Interviewer: A phenylalanine sits in the N-terminal loop of our target, a HigA family addiction module antidote protein. The binder is a nanobody, and both chains are numbered sequentially, with no antibody scheme.

The target sequence is: MRMFNPAHPGEVLRDIISEFKINEVADKLGVTRVTLSRILNAKTSVTPEMAMRLSKLLPNTSPNLWLNMQAQYDLWHLEQGKQFDVQPLYATNTQLATDSH

The starting nanobody is: EVQLVESGGGLVQPGRSLTLSCAASGFSVRDYEMGWYRQAPGKQRELVAAIFFSYIRYADSVKGRFTISRDNAKNSIYLQMNSLRPEDTALYYCAALNYFELEEYWGQGTQVTVSS

The two are predicted to dock like this:
Amino acid sequence: MRMFNPAHPGEVLRDIISEFKINEVADKLGVTRVTLSRILNAKTSVTPEMAMRLSKLLPNTSPNLWLNMQAQYDLWHLEQGKQFDVQPLYATNTQLATDSH
Amino acid sequence: EVQLVESGGGLVQPGRSLTLSCAASGFSVRDYEMGWYRQAPGKQRELVAAIFFSYIRYADSVKGRFTISRDNAKNSIYLQMNSLRPEDTALYYCAALNYFELEEYWGQGTQVTVSS
Repeated sequence: MRMFNPAHPGEVLRDIISEFKINEVADKLGVTRVTLSRILNAKTSVTPEMAMRLSKLLPNTSPNLWLNMQAQYDLWHLEQGKQFDVQPLYATNTQLATDSH
Repeated sequence: EVQLVESGGGLVQPGRSLTLSCAASGFSVRDYEMGWYRQAPGKQRELVAAIFFSYIRYADSVKGRFTISRDNAKNSIYLQMNSLRPEDTALYYCAALNYFELEEYWGQGTQVTVSS
């Protein structure tokens, strides 16, 4: 599936915490308000450390959820702006892809 | 077993409205990014609208005319399509993305045709 302009994880996080004060969330996360605000405004990436903090704060999430959102966002934005002149190192073995199991 | 079943498509005149529905089973729509995608003949499939938690995105071409919604109790999502135009003619798919496992599931699609 091709995601069209996937949400930045910070945009989703802003919605999740919308009923709480940003200062209180930052305090519970153990980070500064500035650090949290930059993520909420999609100015910085969710790092593995932040993904772990978020998963503890929001127990219905996991580090994988946050990191996967960040990866999908980053990949889509690279595809919009860049092409890479990289040739395959070797041919794909199509025989491995043909059988159903 | 994950299933997505779309309904509500049809033939309508320009300027009219339709509501698409997608009933999900095998997972909670609350936990997945749910979306509507469309594919017109000869074109690539494109996102129309998506909702994850309460964050909603729309394609620029449908902003202000289409509204996605989610009903967690009925485990369903909807697409209200107002002011339909001929260029909205497409096969509309319901899709679910599981960010935890990076898995995606698709419905069979429902046809929307906007024609005089």

How do they meet?

Designer: These structures and binding effects may be plausible, but all are computed, not measured. The nanobody's CDR2 lies against the target helix bearing E11, V12 and D15, while CDR3 reaches the target's N terminus and its helix around L65 to Q72. Each candidate is built on and compared with the reference, the best design so far.

Interviewer: Y99 in CDR3 rests against target L65, N68, M69 and Q72. Should Y99H count as a gain-of-binding mutation?

Designer: Yes, it gains predicted binding and becomes the reference. Histidine keeps the backbone hydrogen bond to target N68 and bonds to Q72. The pose shifts, so binder E33 meets target F4 and bonds to the A7 backbone, while binder Y37 bonds to the target's N5 backbone. This new grip on the N-terminal loop may matter as much as the histidine.

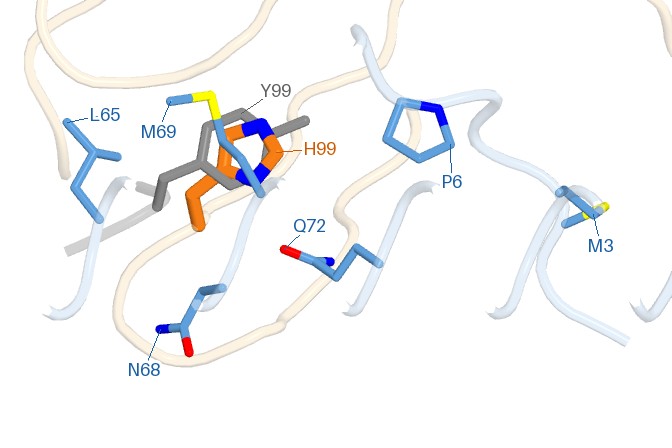
Y99H is shown near target L65, N68, M69 and Q72, with the old side chain gray, the new one orange and target residues blue. Throughout, dashed lines are the polar contacts of just the one model drawn; the description keeps to bonds found in a majority of the models.

Interviewer: Y32 in CDR1 has no lasting contact with the target. Could Y32V give a tighter hold?

Designer: No, the modelled hold is far looser. Valine makes no steady contact either, but the pose shifts and binder E33 and Y37 lose their grip on the loop. The tyrosine may support the shape of CDR1.

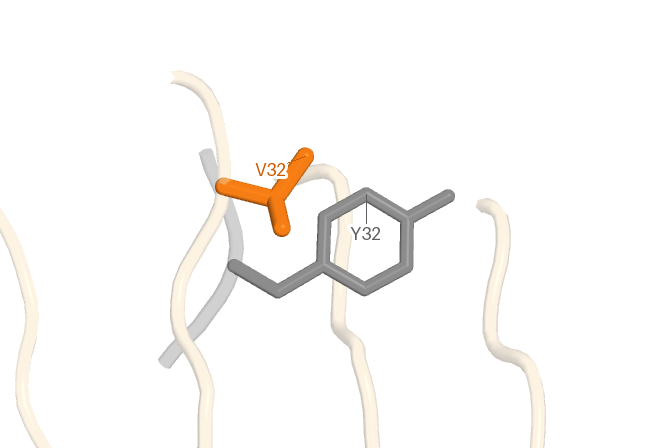
Y32V is shown with no target residue close enough to draw.

Interviewer: E104 in CDR3 touches target F4 and hydrogen-bonds to its backbone. What happens to affinity with E104D?

Designer: Predicted affinity falls sharply. Aspartate bonds to the backbone of target M1 instead. It has the same charge but is one carbon shorter, which suggests that reach matters here.

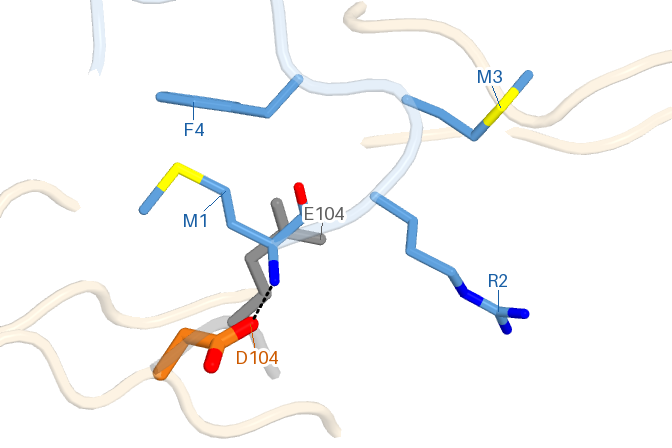
E104D is shown beside target M1, R2, M3 and F4.

Interviewer: S54 in CDR2 bonds to target D15, and L102 in CDR3 leans on target N68 and Q72. Do S54T and L102G make the binder stickier?

Designer: Yes, it is predicted to be stickier, and both carry forward. Threonine keeps the bond to target D15, while glycine only grazes Q72. Binder L97 now reaches target P6, and binder H99 settles against target Q72. Removing the leucine may give CDR3 room, but neither mutation can be credited alone.

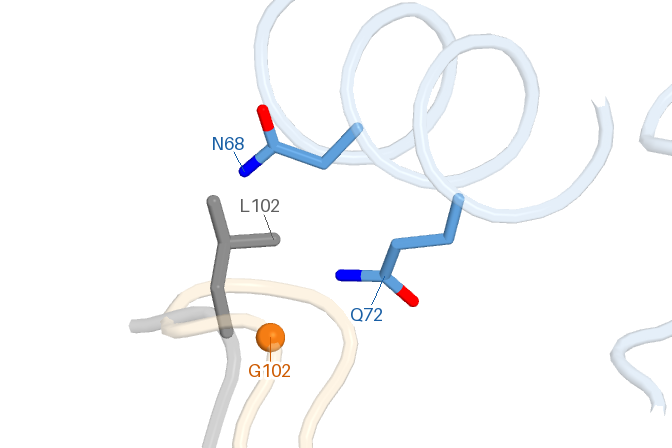
L102G is shown beside target N68 and Q72.

Interviewer: Binder H99 now touches target M69 and Q72 and bonds to N68 and Q72. Should I prioritize the reversion, H99Y?

Designer: Yes, computed binding rises, and this becomes the reference. Tyrosine lies against target P6, N68, M69 and Q72, although binder F100 loses a backbone bond to target N68. The starting tyrosine lacks that P6 contact, so the larger ring may fit better now that the pose and its neighbours have changed.

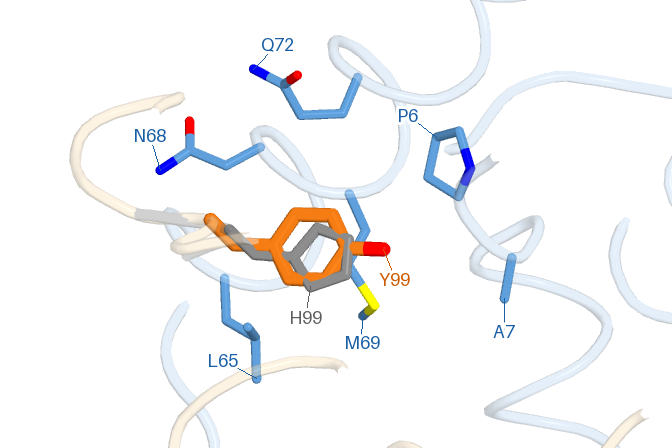
H99Y is shown among target P6, N68, M69 and Q72.

Interviewer: A96 in CDR3 just brushes target F4. Is A96K a gain-of-binding mutation?

Designer: No, it loses much of its predicted binding. No reliable pose emerges, so there are no contacts to interpret. A long, charged side chain may be hard to accommodate near that aromatic ring.

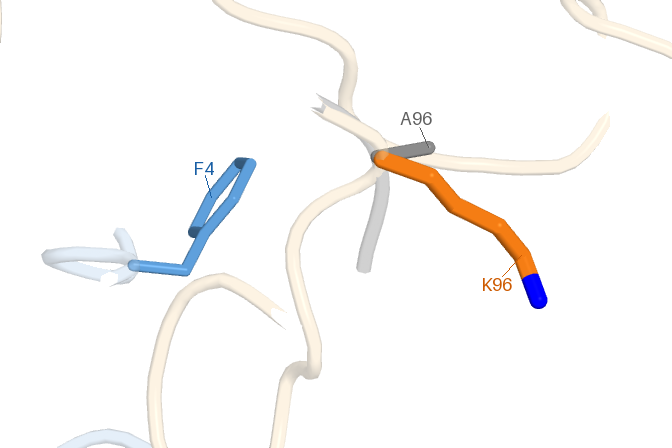
A96K is laid onto the reference pose beside target F4.

Interviewer: In CDR2, T54 bonds to target D15, while R57 bonds to the target's N5 backbone and touches A7. Could T54Y with R57F tighten the hold?

Designer: No, the expected hold is much looser. The binder sits differently, with Y54 touching target V12 and bonding to D15, and F57 hardly reaching target F4. Phenylalanine cannot supply arginine's hydrogen bond, though the bulk at 54 could also be responsible.

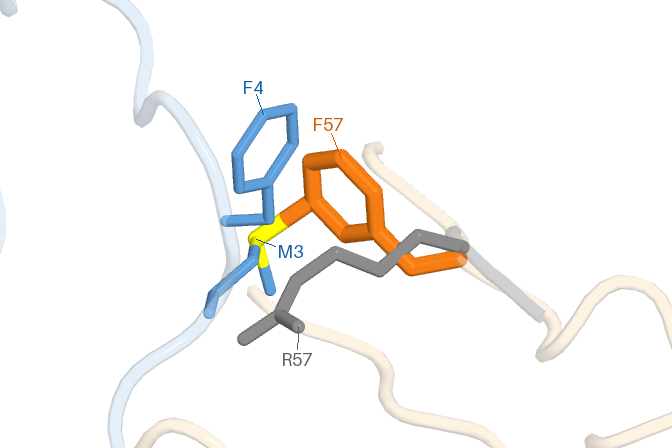
R57F is shown near target M3 and F4, with the old binder laid onto the new pose.

Interviewer: Y55 in CDR2 covers target A7, E11, V12 and D15, bonding to both acidic residues. Binder E104 bonds to the target backbone at M3 and F4. What do Y55G and E104D do to affinity?

Designer: It falls steeply in the prediction. Glycine only skims target D15 and I16, and although aspartate keeps a bond to the target's F4 backbone, the pose shifts and the grip of binder E33 and Y37 is lost. Removing the ring probably hurts, but E104D is unfavorable alone in an earlier reference, so the blame cannot be divided.

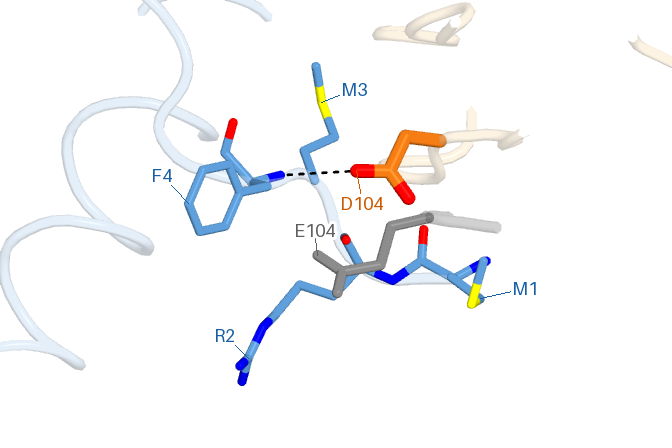
E104D is shown with target M1 through F4.

Interviewer: Binder A96 grazes target F4, and binder Y99 contacts target P6, N68, M69 and Q72. Is a candidate with A96T and Y99A stickier?

Designer: No, it is modelled as far less sticky. In a different pose, T96 has no stable contact and A99 scarcely meets target N60 and S62. Losing a ring that bridges loop and helix is a plausible cause, though the threonine may contribute.

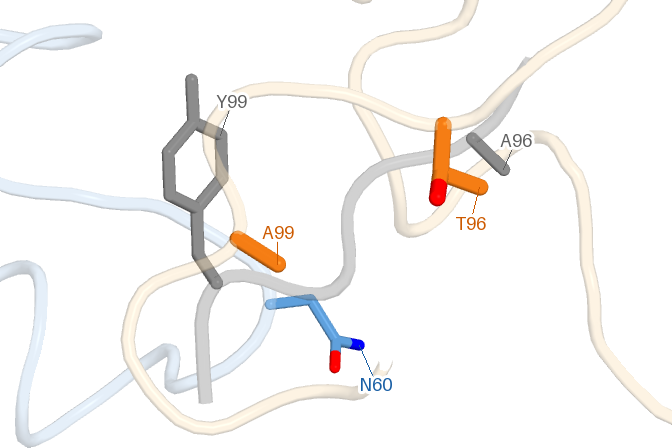
Y99A and A96T are shown with target N60, the old binder laid onto the new pose.

Interviewer: E33 in CDR1 lies against target F4 and bonds to the A7 backbone. Should E33T be a priority?

Designer: No, deprioritize it, because predicted binding drops heavily. The binder cannot be placed with confidence. Threonine is probably too short to reach the backbone as glutamate does.

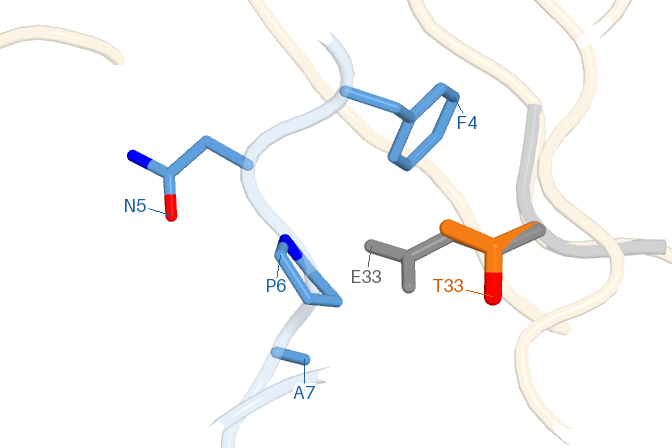
E33T is laid onto the reference pose near target F4, N5, P6 and A7.

Interviewer: Binder E104 rests on target F4 as well as bonding to the M3 and F4 backbone. Would E104Y count as a gain of binding?

Designer: No, the computed loss is large, and no dependable pose is found. A bulky ring presumably cannot replace a carboxylate that accepts hydrogen bonds from neighbouring backbone groups.

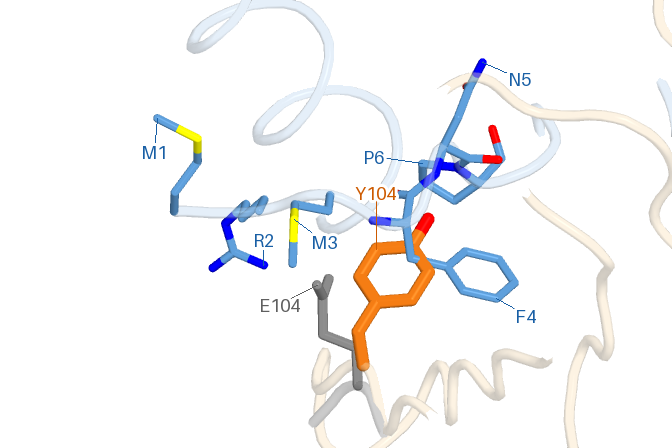
E104Y is laid onto the reference pose along target M1 through P6.

Interviewer: Binder T54 hydrogen-bonds to target D15. Could T54R hold the target more tightly?

Designer: No, the predicted hold is far looser. Arginine reaches past target D15 to touch I16, bond to its backbone and form a salt bridge with E19, while binder L97 loses target P6. The new contacts look attractive and don't readily explain the result, but a short hydroxyl side chain may suit this spot better.

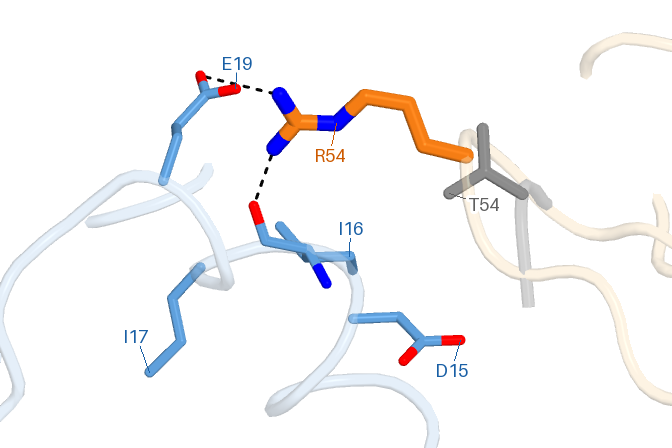
T54R is shown near target D15, I16 and E19.

Interviewer: What happens to affinity when E104A removes the side chain that bonds to target M3 and F4?

Designer: Expected affinity falls a long way. Alanine bonds only through its backbone, to that of target M1. Binder Y37, R45 and L47 find new contacts on target F4 and N5, but the earlier grip of binder E33 and Y37 goes. The glutamate seems to keep the target loop in register.

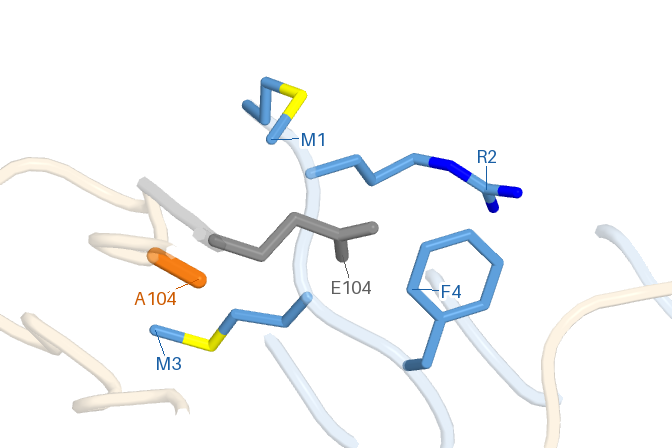
E104A is shown beside target M1, R2, M3 and F4.

Interviewer: G35 in CDR1 lightly touches target F4, and L97 in CDR3 contacts target F4, P6 and Q72. Do G35L and L97I make the binder stickier?

Designer: No, much less sticky, by the prediction. Both new side chains meet target M3 instead, and binder E33 and Y37 lose their grip. Added bulk at 35 or altered branching at 97 may displace target F4.

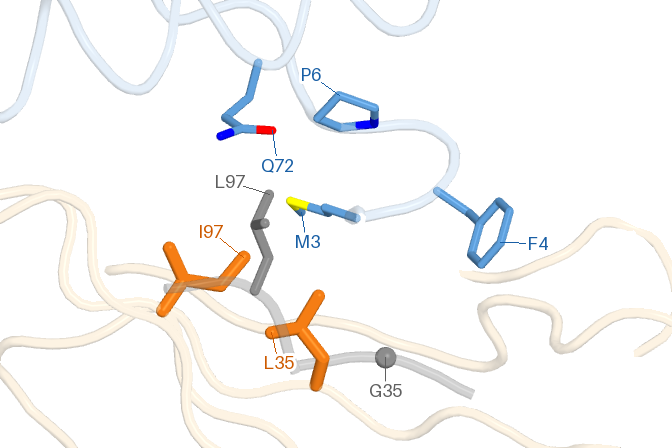
L97I and G35L are shown with target M3, F4, P6 and Q72.

Interviewer: F100 in CDR3 sits on target N64 and L65, while binder E104 holds the target's M3 and F4 backbone. Should I prioritize F100L with E104D?

Designer: No, modelled binding falls greatly. Leucine keeps both helix contacts, but aspartate only touches target M1, and binder L97 loses target P6 and Q72. The earlier result for E104D makes it the likelier cause, leaving the effect of F100L alone unknown.

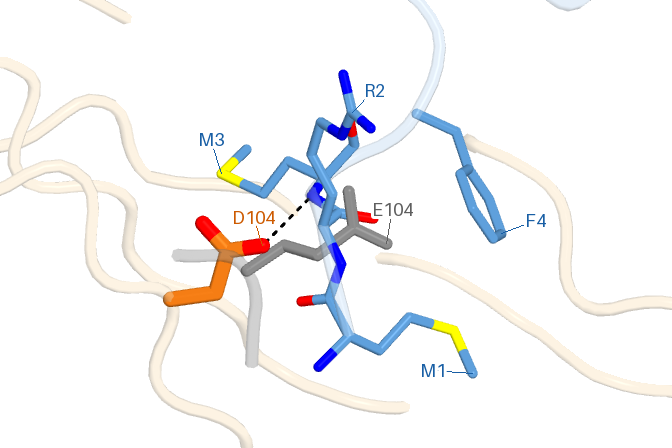
E104D is shown next to target M1 through F4.

Interviewer: Binder Y99 spans target P6, N68, M69 and Q72. Should Y99K be considered a gain of binding?

Designer: No, it loses predicted binding, though less severely. Lysine lies along target L65 and M69, and its backbone bonds to N68 and Q72, but it misses P6. Its long carbon chain probably replaces only part of the ring's packing.

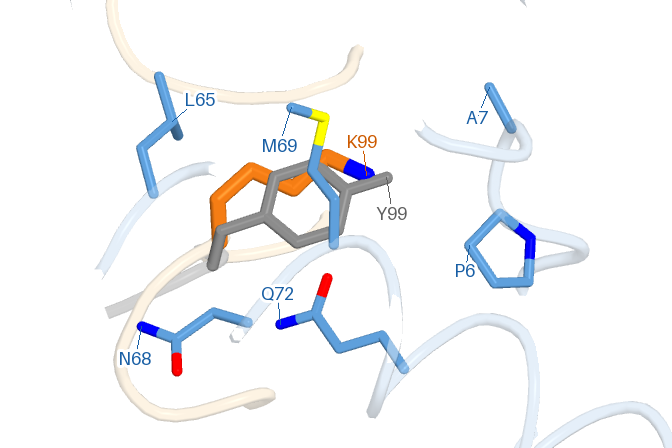
Y99K is shown among target P6, L65, N68, M69 and Q72.

Interviewer: Take that same tyrosine, between target P6 and the helix, and binder G35, at the edge of target F4. Could G35A with Y99S give a tighter hold?

Designer: No, the computed hold is far looser, with no trustworthy pose. Serine may leave a gap while alanine crowds the target loop, but this pair cannot separate the two effects.

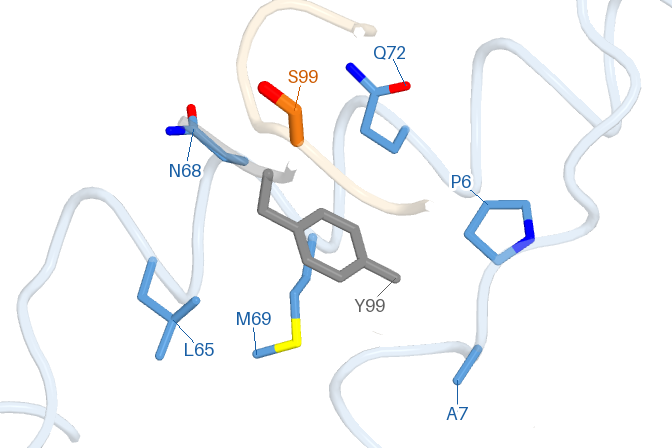
Y99S is laid onto the reference pose near target P6, N68, M69 and Q72.

Interviewer: Binder F100 contacts target N64 and L65. How does affinity respond to F100V?

Designer: Predicted affinity drops sharply. Valine keeps only target L65, the pose shifts, and binder E33 and Y37 lose their grip. A short, branched side chain may cover too little of the helix to steady the binder.

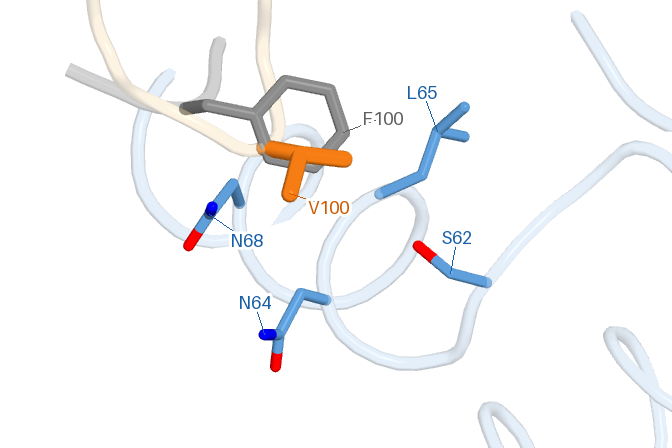
F100V is shown near target S62, N64, L65 and N68.

Interviewer: Binder G35 makes only glancing contact with target F4. Does G35A alone make the binder stickier?

Designer: No, it is expected to be far less sticky. Alanine grazes target M3, which binder E33 and L97 now also touch, and the bonds to the target's N5 and A7 backbone disappear. Even a methyl group appears to take up space that target F4 needs.

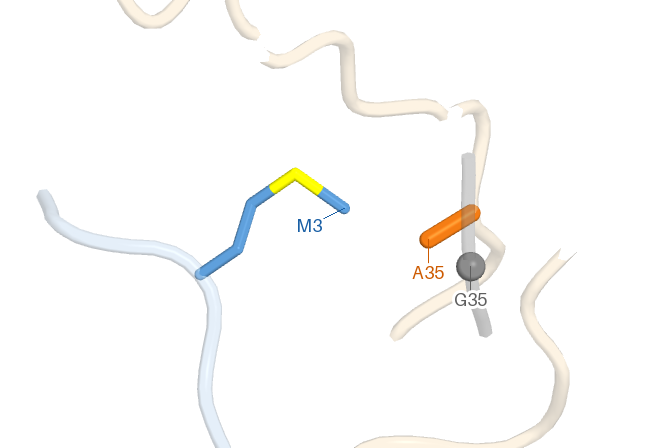
G35A is shown beside target M3.

Interviewer: Which design comes out best overall?

Designer: The one carrying S54T and L102G, with tyrosine restored at 99. Its predicted binding is far better than the starting design's, and its interface is modelled with confidence.

Its sequence is: EVQLVESGGGLVQPGRSLTLSCAASGFSVRDYEMGWYRQAPGKQRELVAAIFFTYIRYADSVKGRFTISRDNAKNSIYLQMNSLRPEDTALYYCAALNYFEGEEYWGQGTQVTVSS

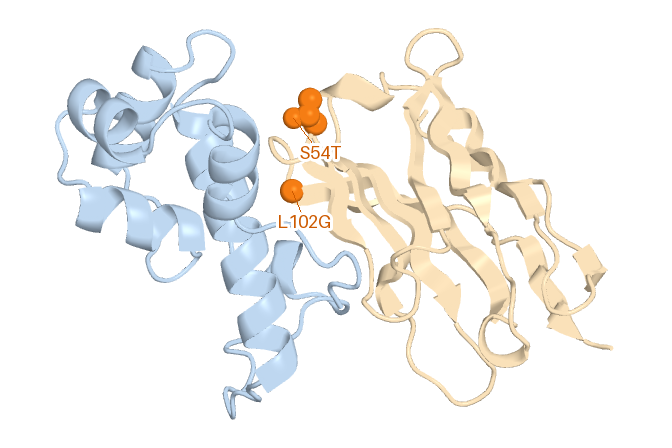
The final complex is shown with the target pale blue, the binder pale orange and the side chains that differ from the start as orange spheres.

Interviewer: What does this target want from a binder?

Designer: The predictions favor a binder that surrounds target F4 and hydrogen-bonds to the nearby backbone. Binder E33, Y37, A95, L97, E104 and W106 gather around that phenylalanine, with glycine at 35 apparently leaving it room. Full-length glutamates at 33 and 104 join binder Y37 and R57 in bonding to the loop.

On the helices, they favor a small hydroxyl side chain at binder position 54 facing target D15, tyrosine at 55 over target E11 and V12, tyrosine at 99 bridging target P6 and the N68 to Q72 stretch, and a large hydrophobic residue at 100 against target N64 and L65. Glycine at 102 is favored in company with threonine at 54.

They argue against adding bulk at binder position 35, putting lysine at 96 or arginine at 54, replacing either glutamate, or trading the aromatic rings for small side chains. That includes binder Y32, which seems to matter without steadily touching the target.